Target, a putative nucleic acid-binding protein with a PIN domain: MASFTLDTDIVIEVLRGNEKVIKKMNNLPLETYICITGLTVYELYKGTSFIGERQREQEVEEFIEHVEVFQLDEDIEKRAGKIYADLRKNGELISDADILIAATVLDNDSVLVTNNIDHFKRIKNLKIENWL

Starting minibinder, 87 residues: NYSEEALREFYEAEELVSEKLEEAREDDDDDAEDYVEDIEEELDELYERFIETYKKLKEETGDDDEAKEEAFKFVILRFLLIKFMLR

Here is the predicted structure of the unmutated complex.
């Protein structure tokens, strides 16, 4: 089954009701897995906890209930370390969060959906799409 | 039960469409009316694709009840996303 993993900025656009992103998602075959990483879950709740609005938190909870959540494990963490070393060696570092997202997507053979194409293109073998 | 949840999400999306169409028509806002009608059409198409996905899963598994439950599971997110576009 095809799997697409949304980065946090894409999920925020979904929660805002972005027509372009939602129509793209809804045009995929229904059995397509829509996924996020555990790091994205943390980032979403970090945002809603800072704002403190119960309605926004409920929207996040509702969305998360209906997607697959890929959790970190030691194999993903090892891969992230290797990605970091390669990017540092080449002077192309990106954030730790983005490295962990990329490692998770690679380990799950998923396609990363992001608006940050230039950052993630630096990572070998990562399949990337931009739905914005 | 995925079928109950899917039907609830579908019904809520249909109600929101109806409300937004009434608002657009009362305001004589043709652009808003066209936008909501496009979403209504997308919602109808999504239901038809649910049926197609159910038939595909039934063929693959040979289990009618399992195929329905999986198809409903997949469609819940899509109905929810329709609602996000109208909020």
């Amino acid at each position: 089954m095809a799997s697409f993993t949304l980065d946090t900025d894409i999920v925020i656009e979904v929660l805002r009701g972005n027509e372009k992103v939602i129509k793209k998602m809804n045009n995929l075959p229904l059995e397509t897995y829509i996924c996020i990483t555990g790091l994205t879950v943390y980032e979403l709740y970090k945002g809603t906890s800072f704002i403190g609005e119960r309605q926004r938190e409920q929207e996040v909870e509702e969305f998360i209930e209906h997607v697959e959540v890929f959790q970190l494990d030691e194999d993903i963490e090892k891969r992230a370390g290797k990605i970091y070393a390669d990017l540092r060696k080449n002077g192309e570092l990106i954030s730790d969060a983005d490295i962990l997202i990329a490692a998770t997507v690679l380990d799950n053979d998923s396609v990363l959906v992001t608006n940050n194409i230039d950052h993630f293109k630096r990572i070998k073998n990562l399949k990337i799409e931009n739905w914005l | 039960n995925y079928s109950e949840e899917a039907l609830r999400e579908f019904y809520e999306a249909e109600e929101l469409v109806s409300e937004k169409l009434e608002e657009a028509r009362e305001d004589d806002d043709d652009d808003a009316e066209d936008y909501v009608e496009d979403i209504e059409e997308e919602l109808d198409e999504l239901y038809e694709r649910f049926i197609e996905t159910y038939k595909k899963l039934k063929e693959e598994t040979g289990d009618d009840d399992e195929a329905k439950e999986e198809a409903f599971k997949f469609v819940i997110l899509r109905f929810l996303l329709i609602k996000f576009m109208l909020r």

The site combined a hydrophobic patch (target Val14, Leu15, Ile22, Met25, Ile34, Phe63 and Val67), a loop around target Leu30, and a helix bearing target Glu59, Glu62, Glu65 and His66. The binder laid its third helix across the site, flanked by the other two. All structures and effects on binding came from computational prediction, with nothing measured. Each mutant was built on the baseline, the best binder up to that point, and compared with it.

Phenylalanine 74 to tyrosine, leucine 81 to tyrosine and methionine 85 to leucine were modeled together, and appeared to impair binding severely. Binder Phe74 had rested on target Leu30, Glu31 and Tyr33, Leu81 on target Ile22 and Met25, and Met85 on target Glu19 and Ile22. The mutant could not be placed reliably, so its contacts offered no explanation.

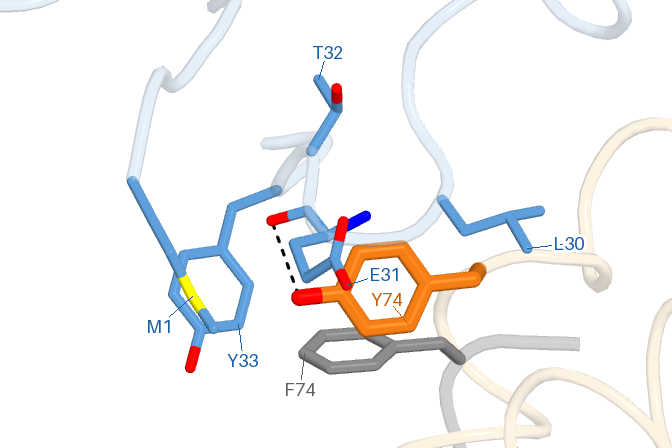
Phenylalanine 74 to tyrosine near target Leu30, Glu31 and Tyr33, with the old side chain gray, the new one orange and target residues blue. In every panel, a dashed line is a polar contact in that particular model; some don't hold up in repeat predictions, and the text doesn't count them.

With glutamate 9 to asparagine applied, predicted binding was enhanced. Binder Glu9 had sat close to target Glu62, whereas the neutral asparagine only grazed it. Relief of charge repulsion was the likely benefit, and it came despite a lost salt bridge between binder Lys56 and target Glu31. This mutant became the baseline.

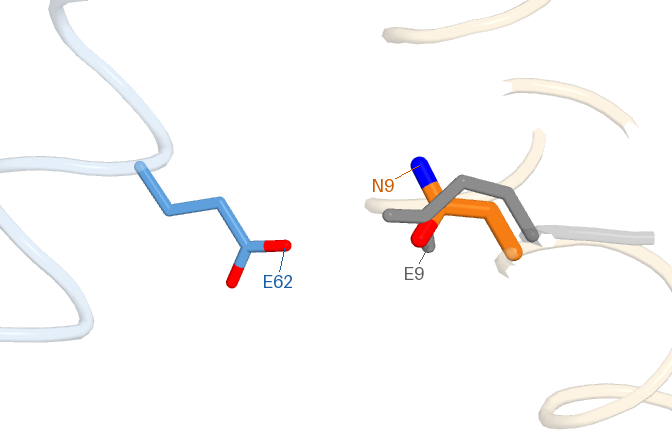
Glutamate 9 to asparagine, with target Glu62.

Leucine 80 to glutamine with isoleucine 82 to leucine gave a computed loss in affinity. Binder Gln80 kept leucine's contact with target Glu62 and added a hydrogen bond to it, while position 82 stayed at the margin of target Asn26. The new bond may not have repaid the cost of partly burying an amide.

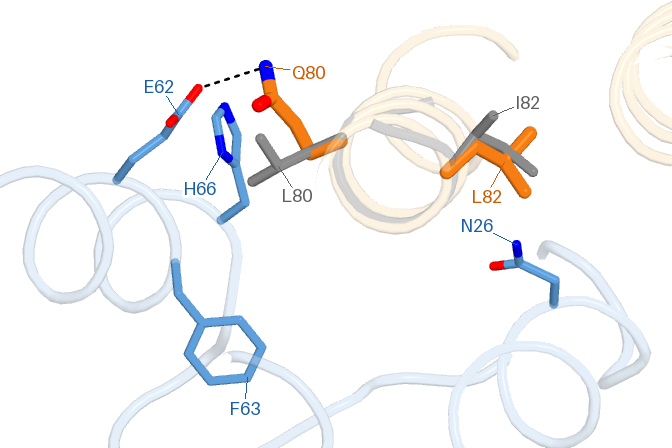
Leucine 80 to glutamine and isoleucine 82 to leucine, with target Asn26, Glu62, Phe63 and His66.

Methionine 85 to valine rendered the binder less sticky in the model. Methionine had spanned target Glu19 and Ile22, but valine reached only Ile22, and the salt bridge to target Lys23 passed from binder Asp38 to Glu42. Since this mutation stood alone, it suggested that position 85 needed a long side chain.

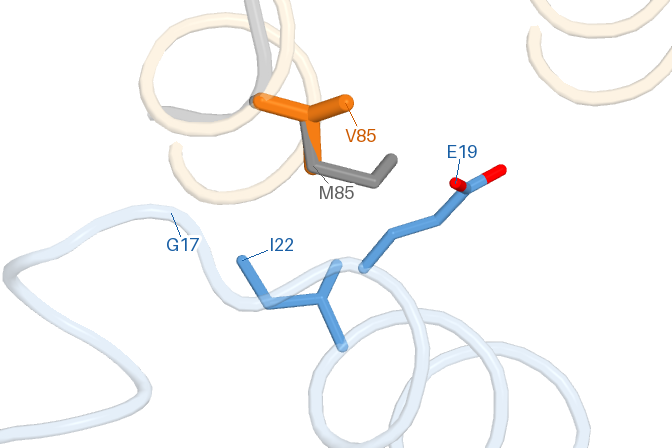
Methionine 85 to valine, with target Gly17, Glu19 and Ile22.

For glutamate 42 to methionine with isoleucine 76 to histidine, predicted affinity increased, and both were carried forward. Binder position 42 traded a hydrogen bond to target Asn26 for packing against target Lys23, whose long aliphatic stem can suit methionine. Binder His76 lay against target His66 as isoleucine had, and binder Asn9 and Leu80 now engaged that histidine too. Neither mutation could be credited separately.

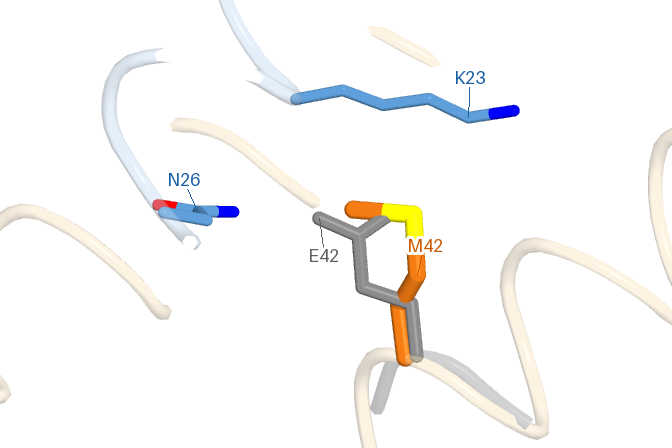
Glutamate 42 to methionine, with target Lys23 and Asn26.

Modeling glutamate 5 to lysine with leucine 81 to alanine indicated stronger binding, making this the baseline. Binder Glu5 had only skirted target Glu65 and His66, while lysine donated a hydrogen bond to the Glu65 backbone and brought positive charge to an acidic edge. Binder Ala81 kept target Ile22 but gave up Met25, and binder Lys56 regained its salt bridge to target Glu31. The smaller residue may have let the helix settle, though the lysine could equally have been responsible.

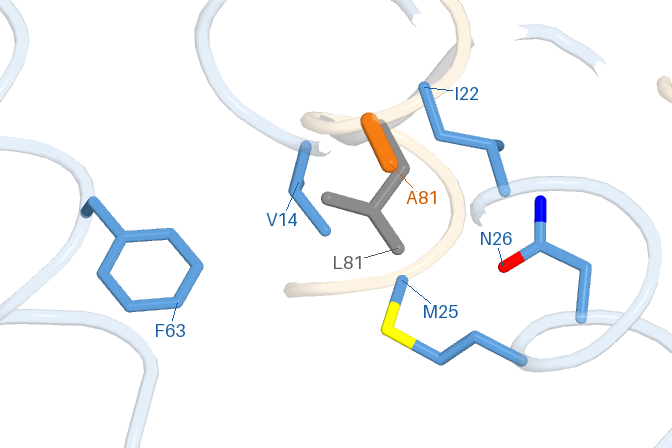
Leucine 81 to alanine, with target Val14, Ile22, Met25, Asn26 and Phe63.

With tyrosine 2 to asparagine and phenylalanine 74 to methionine, binding was presumably about the same, and the baseline stood. Binder position 2 had no lasting contact either way. Binder Met74 held target Leu30 and Glu31 but released Met1 and Tyr33, and the salt bridge from binder Lys56 lapsed. The aromatic ring seemed dispensable.

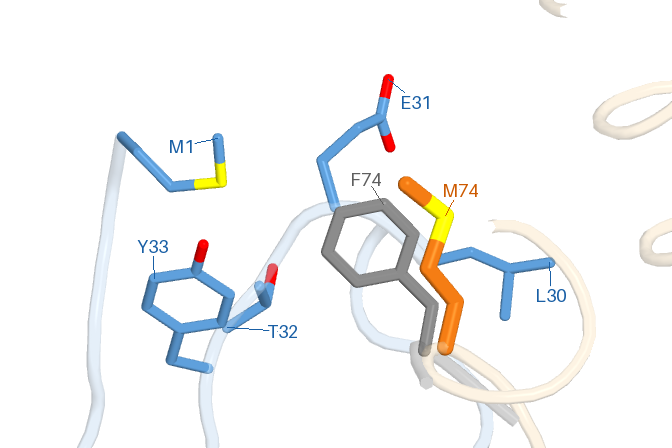
Phenylalanine 74 to methionine, with target Met1 and Leu30 through Tyr33.

Tyrosine 35 to phenylalanine with leucine 77 to lysine brought a large predicted loss in affinity. Either ring at binder position 35 rested on target Glu19. Binder Leu77, however, had nestled among target Met25, Ile34, Phe63, His66 and Val67, of which lysine retained only Ile34 and His66. A charge in this hydrophobic pocket was the more plausible cause.

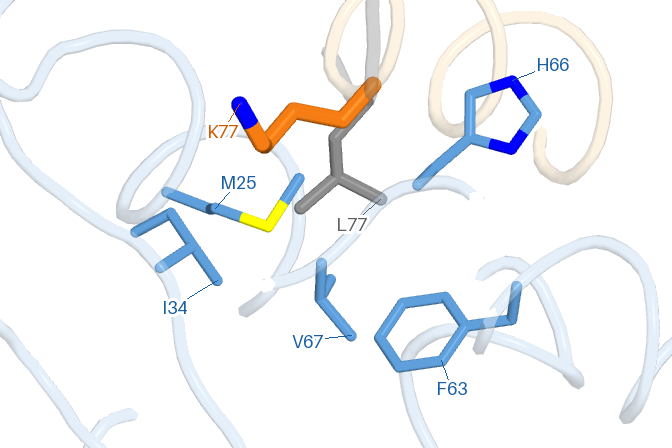
Leucine 77 to lysine, with target Met25, Ile34, Phe63, His66 and Val67.

Valine 75 to leucine, alanine 81 to methionine and phenylalanine 84 to valine made for a less sticky binder in the model. Binder position 75 stayed on target Leu30, and Met81 extended beyond target Ile22 to Val14, Met25 and Phe63. Binder Val84 kept target Leu15 but lost Val14, which phenylalanine had covered. Either crowding at 81 or the shrinkage at 84 could have offset the added packing.

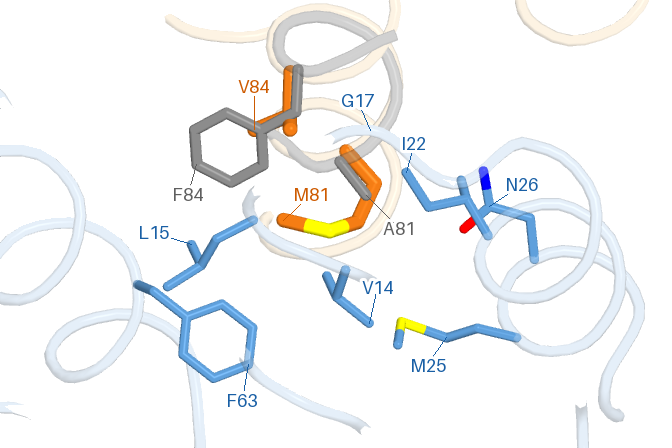
Alanine 81 to methionine and phenylalanine 84 to valine, with target Val14, Leu15, Ile22, Met25 and Phe63.

For lysine 5 to leucine, leucine 46 to isoleucine and leucine 57 to lysine, computed affinity decreased. Binder Leu5 lay against target Glu65 and His66 but could not make lysine's hydrogen bond. Binder Ile46 and Lys57 turned glancing contacts into packing on target Asn26 and a salt bridge to target Glu31, respectively. Those gains may have mattered less than the charge and bond lost at position 5.

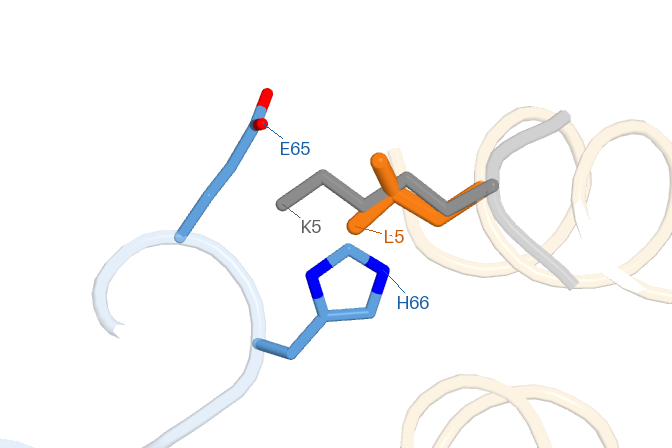
Lysine 5 to leucine, with target Glu65 and His66.

Phenylalanine 74 to glutamate, alanine 81 to glutamate and isoleucine 82 to alanine were modeled as greatly weakening binding. No dependable pose emerged. Binder position 82 had been peripheral, but 74 had faced target Leu30 and Glu31, and 81 target Ile22. Carboxylates would be expected to suit neither nonpolar surface, particularly beside another acid.

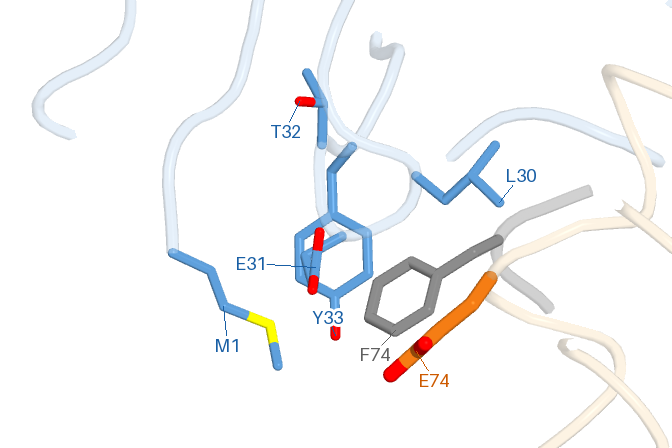
Phenylalanine 74 to glutamate, with target Met1 and Leu30 through Tyr33.

With phenylalanine 50 to tyrosine and lysine 56 to glutamine applied, binding was presumably reduced. Both rings at binder position 50 merely brushed target Leu30. Binder Gln56 lost lysine's salt bridge to target Glu31 and found no replacement. That may have contributed, although earlier mutants had lost this bridge without a net penalty.

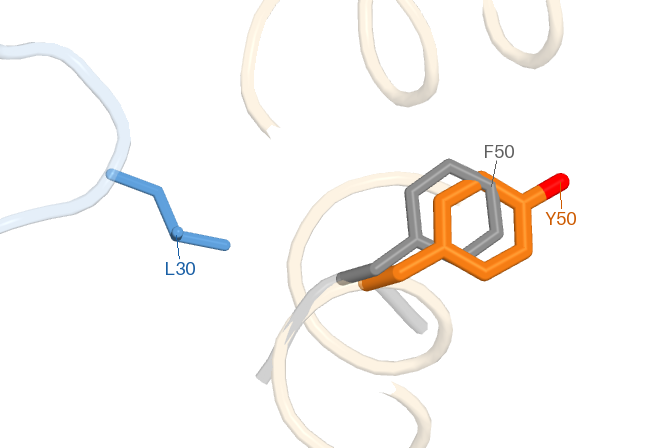
Phenylalanine 50 to tyrosine, with target Leu30.

Isoleucine 51 to glutamate, lysine 56 to arginine and phenylalanine 74 to methionine yielded a predicted gain in affinity, and all entered the baseline. Binder position 51 remained out of steady contact, Arg56 preserved the bridge to target Glu31, and Met74 again held target Leu30 and Glu31 while releasing Met1 and Tyr33. Met74 had earlier appeared in a neutral mutant that lost the bridge, so arginine may have secured it better. The contacts alone did not explain the gain.

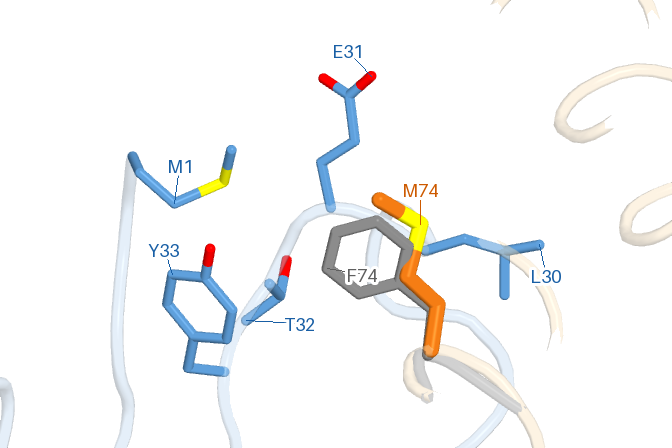
Phenylalanine 74 to methionine, with target Met1, Leu30, Glu31, Thr32 and Tyr33.

Leucine 46 to tyrosine with leucine 80 to phenylalanine left the modeled binder far less sticky. Binder Tyr46, replacing a marginal contact, hydrogen-bonded to target Asn26 and Asn27, and Phe80 added target Phe63 to leucine's Glu62 and His66. Meanwhile, binder Arg49 lost its hydrogen bonds to the backbone of target Asn26 and Leu28, and the binder Arg78 backbone let go of Asn26. The bulkier residues seemed to have displaced better interactions than they made.

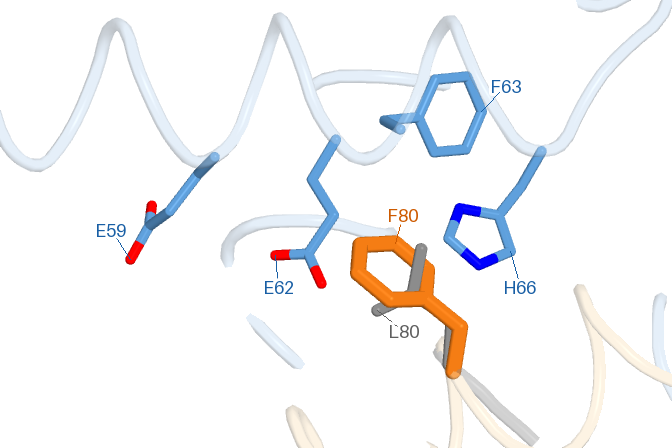
Leucine 80 to phenylalanine, with target Glu59, Glu62, Phe63 and His66.

For arginine 8 to tyrosine, leucine 80 to glutamate and phenylalanine 84 to isoleucine, predicted affinity fell sharply. Binder position 8 made no stable contact in either form. Binder Glu80 replaced leucine's packing with a like charge beside target Glu62, and Ile84 lost target Val14. Hydrogen bonds from binder Lys5 and Asn9 to target Glu65 and His66 also vanished, consistent with repulsion loosening that edge.

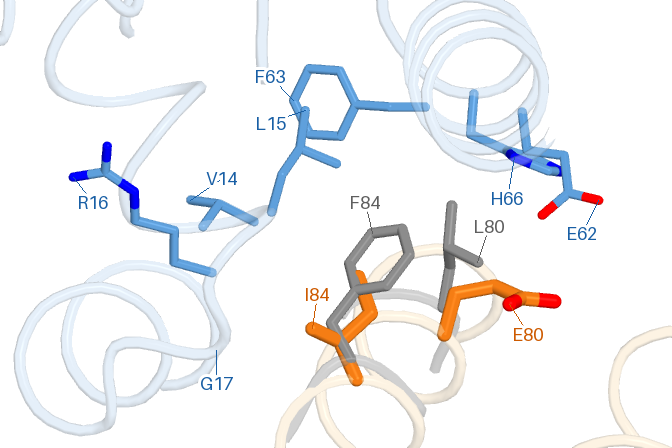
Phenylalanine 84 to isoleucine and leucine 80 to glutamate, with target Val14, Leu15, Glu62, Phe63 and His66.

Leucine 80 to tyrosine with isoleucine 82 to leucine appeared in the model to impair binding. Binder Tyr80 added a hydrogen bond to target Glu62 and packing on target Phe63, while position 82 stayed peripheral. Binder Lys83 lost its salt bridge to Glu62, however, and Phe84 slipped off target Val14. A ring at 80 again seemed to come at the expense of other contacts.

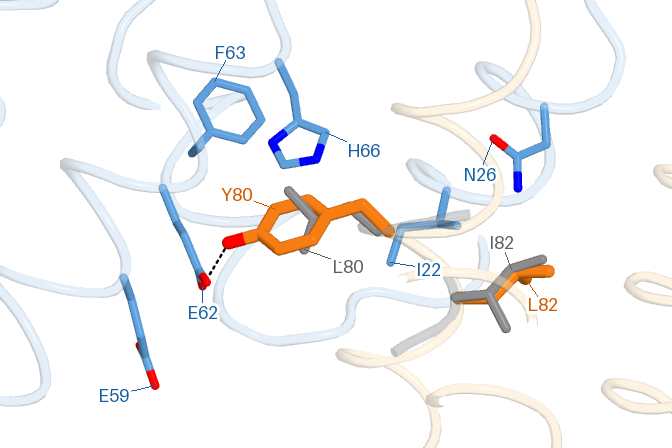
Leucine 80 to tyrosine and isoleucine 82 to leucine, with target Ile22, Asn26, Glu62, Phe63 and His66.

With leucine 80 to isoleucine and phenylalanine 84 to glutamine, binding was presumably much reduced. Binder Ile80 kept target Glu62 but lost His66, and Gln84 kept target Leu15 but lost Val14. Binder Lys5, Asn9 and His76 also shed their hydrogen bonds to target Glu65 and His66. Altered branching at 80 and a polar group on the hydrophobic patch were both plausible causes.

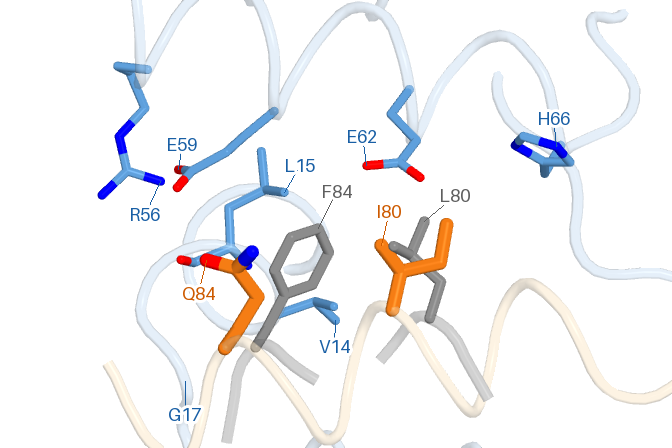
Phenylalanine 84 to glutamine and leucine 80 to isoleucine, with target Val14, Leu15, Glu62 and His66.

Lysine 68 to leucine produced essentially no change in computed affinity and was not adopted. Neither residue at this position in the binder's third helix held any contact with the target, which probably explained the indifference.

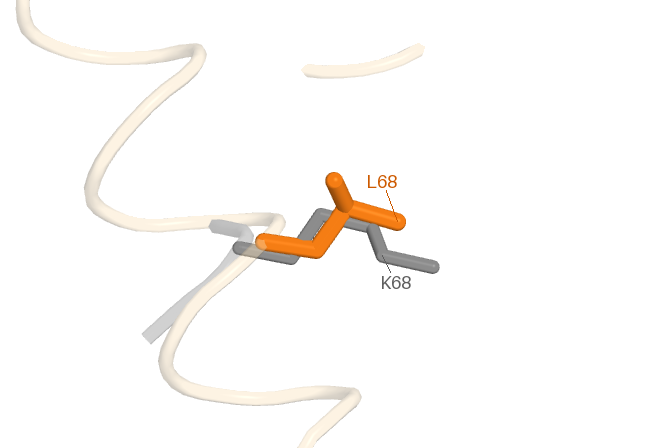
Lysine 68 to leucine, with no target residue near enough to draw.

Arginine 49 to histidine, leucine 80 to alanine and arginine 87 to isoleucine were predicted to make the binder far less sticky. Binder Arg49 had bonded to the backbone of target Asn26 and Leu28, Leu80 had rested on target Glu62 and His66, and Arg87 had linked the target Leu15 backbone with Glu59. The shorter replacements probably could not supply these contacts, but without a reliable pose the losses could not be separated.

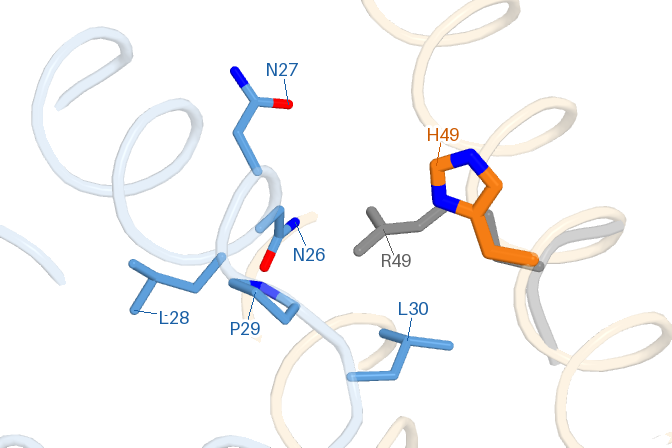
Arginine 49 to histidine, with target Asn26 through Leu30.

The best design carried Lys5, Asn9, Met42, Glu51, Arg56, Met74, His76 and Ala81. Its interface was predicted with confidence, and its computed binding far exceeded that of the start.

Final binder: NYSEKALRNFYEAEELVSEKLEEAREDDDDDAEDYVEDIEEMLDELYERFEETYKRLKEETGDDDEAKEEAFKMVHLRFLAIKFMLR

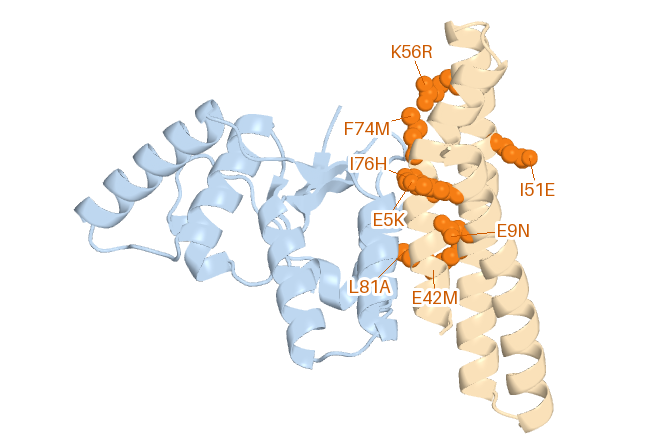
The final complex, with the target pale blue, the binder pale orange and side chains differing from the start as orange spheres.

The predictions favored a closely fitted hydrophobic face on the binder's third helix: leucine at 77 in the pocket around target Ile34 and Phe63, leucine at 80 against target Glu62 and His66, phenylalanine at 84 over target Val14 and Leu15, and a long methionine at 85 along target Glu19 and Ile22. Alanine sufficed at binder position 81, and methionine or phenylalanine served at 74. Every mutant that replaced binder Leu80 or Phe84 fared worse, though always alongside other mutations.

Around that face, the predictions favored neutral or positive partners for the target's acids: binder Asn9 and Lys83 near target Glu62, Lys5 by target Glu65, Arg56 by target Glu31 and Arg87 by target Glu59. Binder Arg49 and Arg78 gripped the target backbone around Asn26 and Leu28, while Met42 and His76 rested on target Lys23 and His66. The predictions disfavored acids near target Glu62, charges on the hydrophobic patch, shorter side chains at binder positions 84 and 85, and added bulk that won new contacts by disturbing existing ones.